# Sequence changes in a minibinder for a MarR family regulator

The target is a MarR family transcriptional regulator from Pseudomonadota.

Target sequence: MDQDPLAFRLFNEIGIISQLSAAIMTRVLPHGLSMAQFGVLNHFVRLGGERTPAKLANAFQVTRGAMTNTLTRLEAQGFVSLRADPDDGRGKIVQITDAGRQAREDALAVLMHEVAKLDGKVNWADIEEMLPKLEALRKILDEERFKAD

Starting binder sequence: SDDESEFNKISREIAEDFYEEYKKYAKEKGIKVDKSAAILEALLFLAFLNLKKAFEEEEEESKK

All structures and effects here are computed, not measured, and each outcome comes from comparing predicted interfaces.

## Round 1: L40G

With L40G in the binder's second helix, predicted binding is improved over the starting design. The leucine rests against target V115, which glycine only grazes. Since a contact is given up, the gain may reflect relief of crowding. This design becomes the running best.

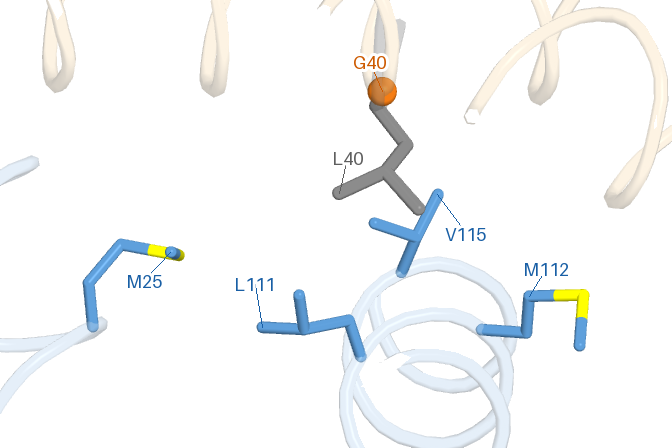
L40G near target M25, L111, M112 and V115, with the old side chain gray, the new one orange and target residues blue. Only one of the repeated predictions is pictured each time, with dashes for its possible hydrogen bonds; the text goes by what most predictions agree on, which may be fewer bonds.

## Round 2: E21R and I39E

Together, E21R and I39E greatly reduce predicted binding. In the running best, binder E21 lies against target L108, near the like-charged E105, and binder I39 meets target W124. The variant cannot be placed reliably, so its contacts are unknown. A charge beside the tryptophan could be costly, but neither change is isolated. Both are dropped.

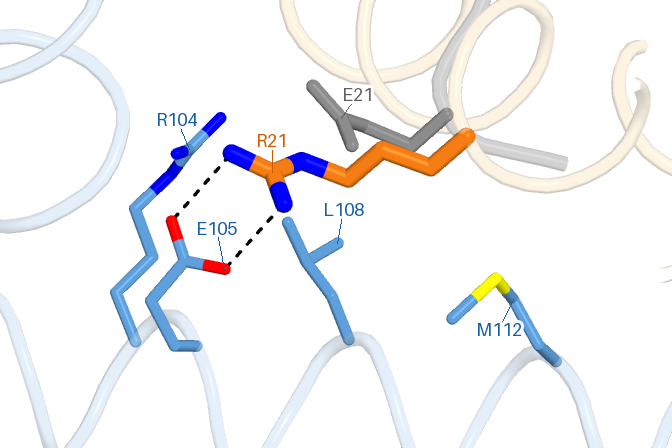
E21R near target R104, E105, L108 and M112.

## Round 3: K52P

K52P, in the third helix, improves predicted binding and is kept. Lysine leans on target V62, whereas proline only brushes the target loop around Q61 and V62. Elsewhere, binder Y22 gains contact with target A116. Proline may steady the start of its helix, though the contacts alone do not explain the gain.

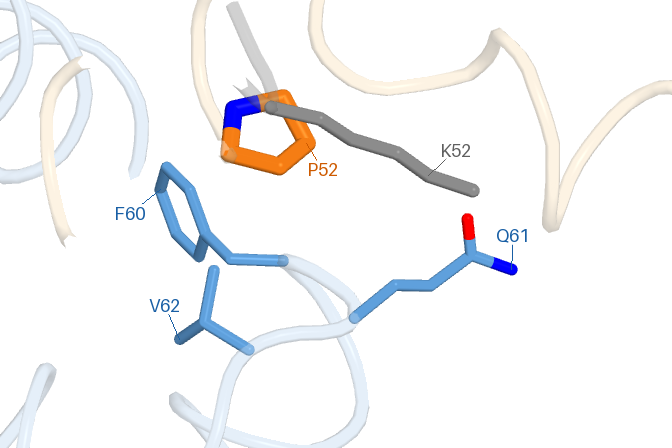
K52P near target F60, Q61 and V62.

## Round 4: L51F

Predicted binding is sharply reduced by L51F. Leucine sits against target F60, and phenylalanine keeps that contact while also reaching target M35 and G39. Contacts shift as far away as the binder's first helix, suggesting that the ring is too bulky to fit without moving the binder. L51 stays.

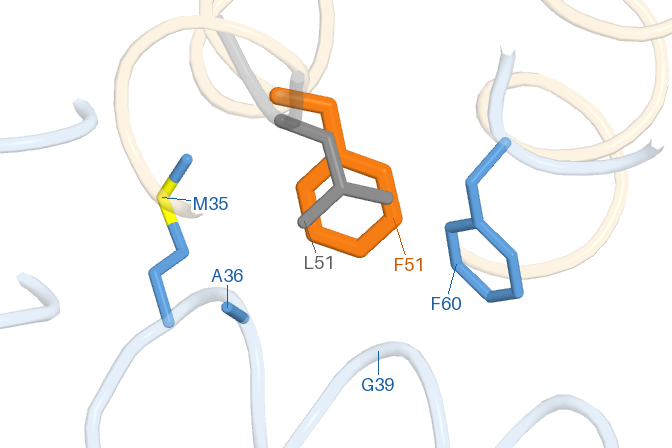
L51F among target M35, A36, G39 and F60.

## Round 5: E21A and L44I

For E21A with L44I, predicted binding is improved. Alanine in the first helix loosens the contact with target L108 but removes an acid near target E105. In the second helix, L44 only skims target L111, while isoleucine settles against both L111 and M25. Less repulsion or a snugger hydrophobic fit could be responsible, and both changes carry forward.

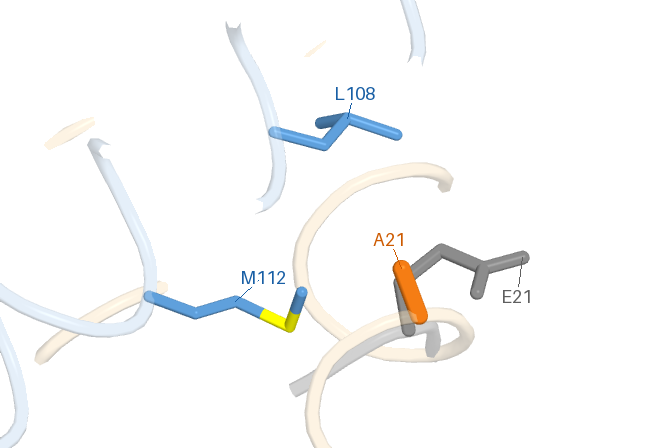
E21A near target L108 and M112.

## Round 6: V33G and S36L

V33G and S36L also leave predicted binding improved. Binder position 33 lies in a loop and makes no lasting target contact as either residue. In the second helix, S36 meets only target D119, while leucine extends to target V115 and L118 as well. Covering this nonpolar patch is a plausible explanation, although a more flexible loop may contribute. Both join the running best.

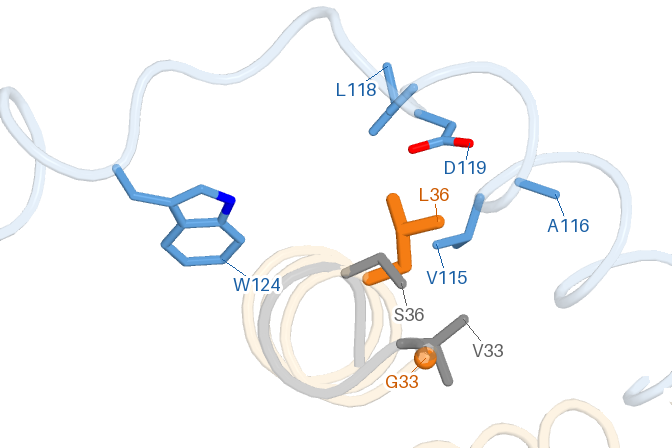
S36L and V33G, with target V115, A116, L118, D119 and W124.

## Round 7: A21F, Y25E and E58D

The combination of A21F, Y25E and E58D improves predicted binding. Where A21 makes only glancing contact, phenylalanine spreads across target E105, L108, A109 and M112. Binder E25 retains the tyrosine's contact with target M112 but brings a like charge near E105.

In the third helix, D58 keeps the glutamate's hydrogen bonds to target S34 and T70, its backbone hydrogen bond with N69 and its salt bridge to R73. It loses target Q37 and gains A36. The ring's broad coverage looks helpful, but credit cannot be divided among the changes. All are kept.

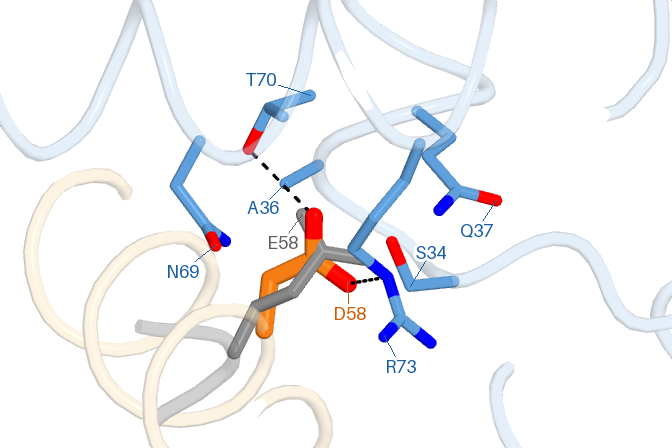
E58D among target S34, A36, Q37, N69, T70 and R73.

## Round 8: I14Q and K35L

With I14Q and K35L, predicted binding is strongly reduced. In the first helix, I14 rests on target F38; glutamine instead hydrogen-bonds to target N42 and the backbone of G39. Binder position 35 touches target W124 as either lysine or leucine. The new hydrogen bonds may not repay the lost hydrophobic contact, though K35L could share the cost. Neither is retained.

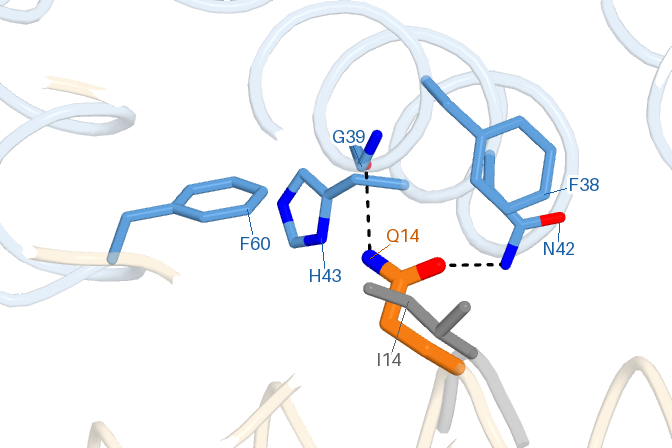
I14Q near target F38, G39, N42, H43 and F60.

## Round 9: F18Q, A26L and I44S

F18Q, A26L and I44S bring a large reduction in predicted binding. Beforehand, binder F18 covers target L108, L111, M112 and V115, binder A26 lightly touches M112, and binder I44 meets target M25. No dependable arrangement emerges for the variant. Making hydrophobic anchors polar is a likely cause, although the added bulk at 26 may matter. The running best stands.

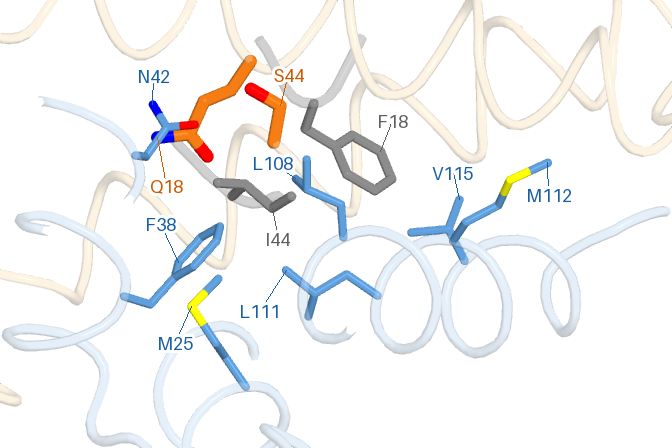
F18Q and I44S laid onto the earlier design's pose, near target M25, F38, L108, L111, M112 and V115.

## Round 10: A47P

A47P reduces predicted binding by a wide margin. Alanine sits against target S21 and A22, and proline adds M25, while binder D17 loses close contact with target N42 and R46. Proline lacks a backbone NH and may distort the second helix here, whereas it is tolerated at 52, near the start of a helix. A47 remains.

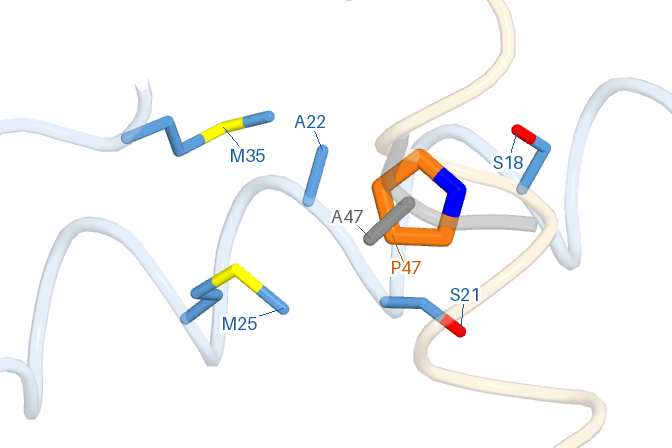
A47P near target S18, S21, A22, M25 and M35.

## Round 11: D17E and S62I

Predicted binding is greatly reduced with D17E and S62I. Binder D17 hydrogen-bonds to target N42 and forms a salt bridge with R46; the longer glutamate pairs with target R104 instead. Binder E13 and E16 also lose polar links to R46. In the third helix, I62 trades serine's hydrogen bond to target N69 for contact with R73. Either disruption could account for the loss, and both changes are discarded.

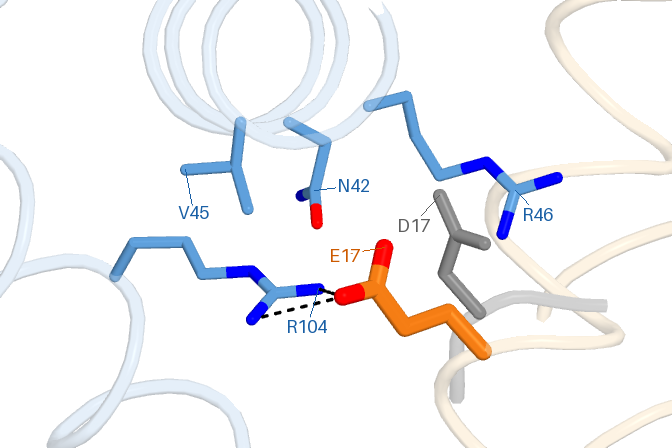
D17E near target N42, V45, R46 and R104.

## Round 12: I10M and F18T

I10M paired with F18T leaves predicted binding much reduced. Methionine preserves the isoleucine's contacts with target A59 and F60 and adds H43. Threonine, however, gives up the ring's hold on target L108, L111, M112 and V115, only skirting L108, N42 and R104. Together with round 9, this suggests that binder position 18 needs a large hydrophobe, though neither round tests it alone. The pair is set aside.

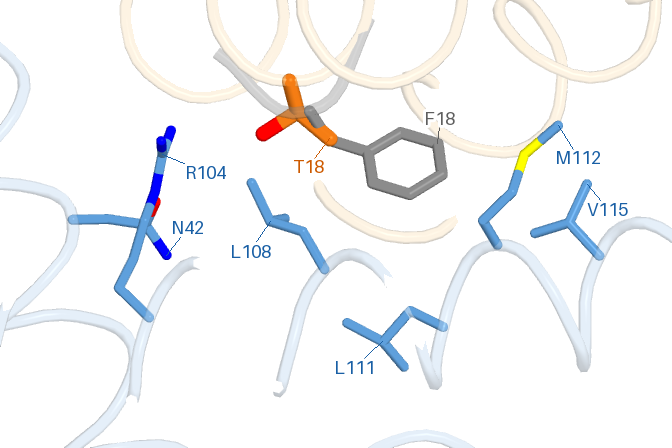
F18T near target N42, R104, L108, L111, M112 and V115.

## Round 13: F21E and I39L

F21E and I39L reduce predicted binding. Glutamate keeps the contact with target L108 but loses A109 and M112 and puts an acid back beside E105. At binder position 39, leucine meets target L118 and W124 just as isoleucine does. Position 21 is therefore the likelier cause, consistent with rounds 5 and 7. Neither change carries forward.

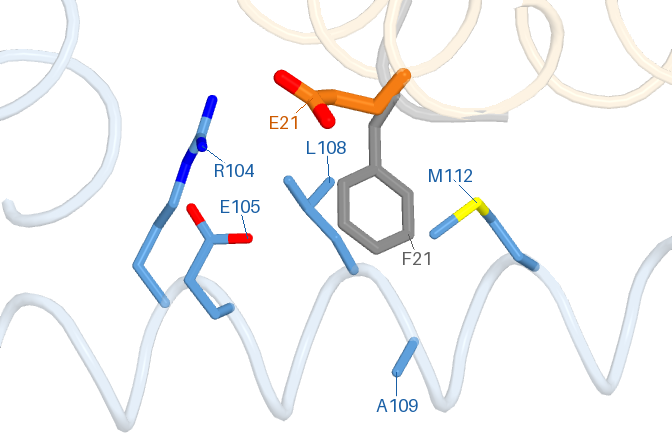
F21E near target R104, E105, L108, A109 and M112.

## Round 14: F48L

With F48L, predicted binding is essentially unchanged. The ring in the second helix spans target M25, M35 and F38, while leucine holds only M25. Binder L51 picks up target M35, which may compensate. The running best keeps F48.

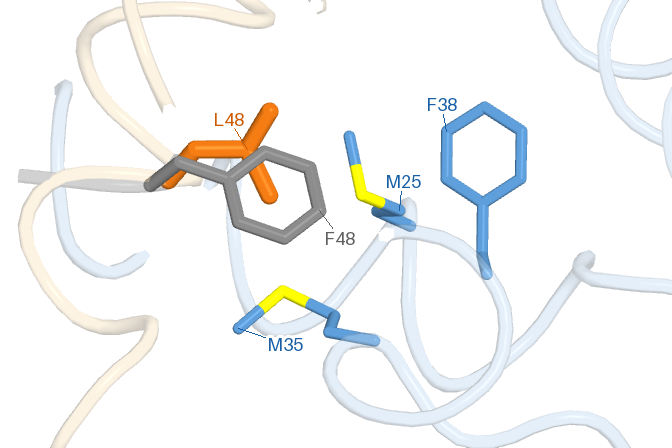
F48L near target M25, M35 and F38.

## Round 15: D58Y

Under D58Y, predicted binding is reduced. Tyrosine lies against target S34 and R73 and hydrogen-bonds to R73, but forfeits the salt bridge and the hydrogen bonds to target S34, N69 and T70. This polar site appears to prefer a carboxylate, which both aspartate and the original glutamate supply. D58 stays.

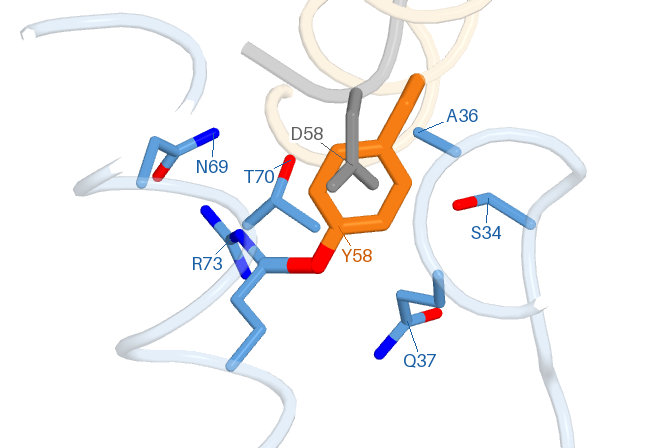
D58Y among target S34, A36, Q37, N69, T70 and R73.

## Round 16: E25F

E25F reduces predicted binding and is not kept. Both side chains touch target M112, and phenylalanine removes the like charge near target E105. Binder P52 loses target V62 while other contacts form, so the contacts offer no clear explanation.

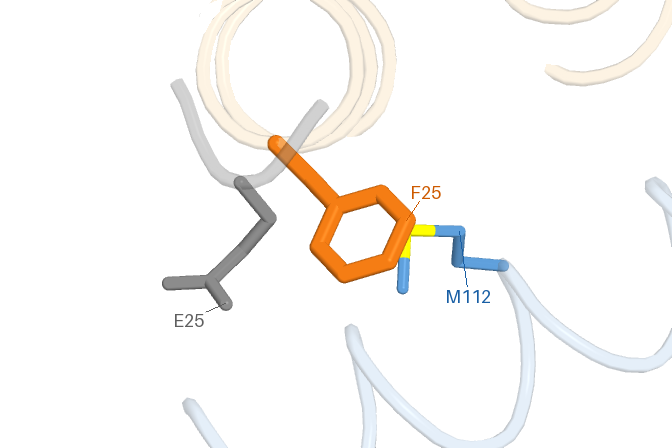
E25F beside target M112.

## The resulting design

The best design overall is the one from round 7, carrying E21F, Y25E, V33G, S36L, L40G, L44I, K52P and E58D. Its predicted binding is greatly improved over the start, and its interface is modelled with confidence.

Final binder sequence: SDDESEFNKISREIAEDFYEFYKKEAKEKGIKGDKLAAIGEALIFLAFLNLPKAFEEDEEESKK

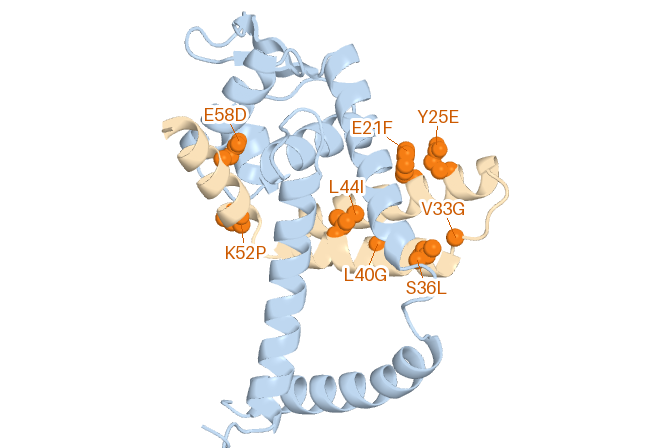
The final complex, with the target pale blue, the binder pale orange and side chains that differ from the start as orange spheres.

## What this target wants from a binder

The predictions favor hydrophobic coverage of the target surface running from L108 to W124, provided by rings at binder positions 18 and 21 and aliphatic side chains at 36 and 39. Binder I14 and I44 add nonpolar contacts with target F38 and M25. Much of this evidence comes from combined changes. Binder F55, never varied, makes broad contact around target V40, F60 and M67.

Acids are favored opposite the target's arginines: binder E13, E16 and D17 at R46, and D58 at R73 and its polar neighbors. Fit appears to matter more than size, with glycine preferred at binder position 40, leucine at 51, proline at 52 and glutamate over phenylalanine at 25. Position 48 tolerates leucine or phenylalanine.

The predictions argue against polar replacements for the hydrophobic anchors, an acid at binder position 21, proline at 47, and aromatic rings at 51 or 58, even when such changes create new contacts.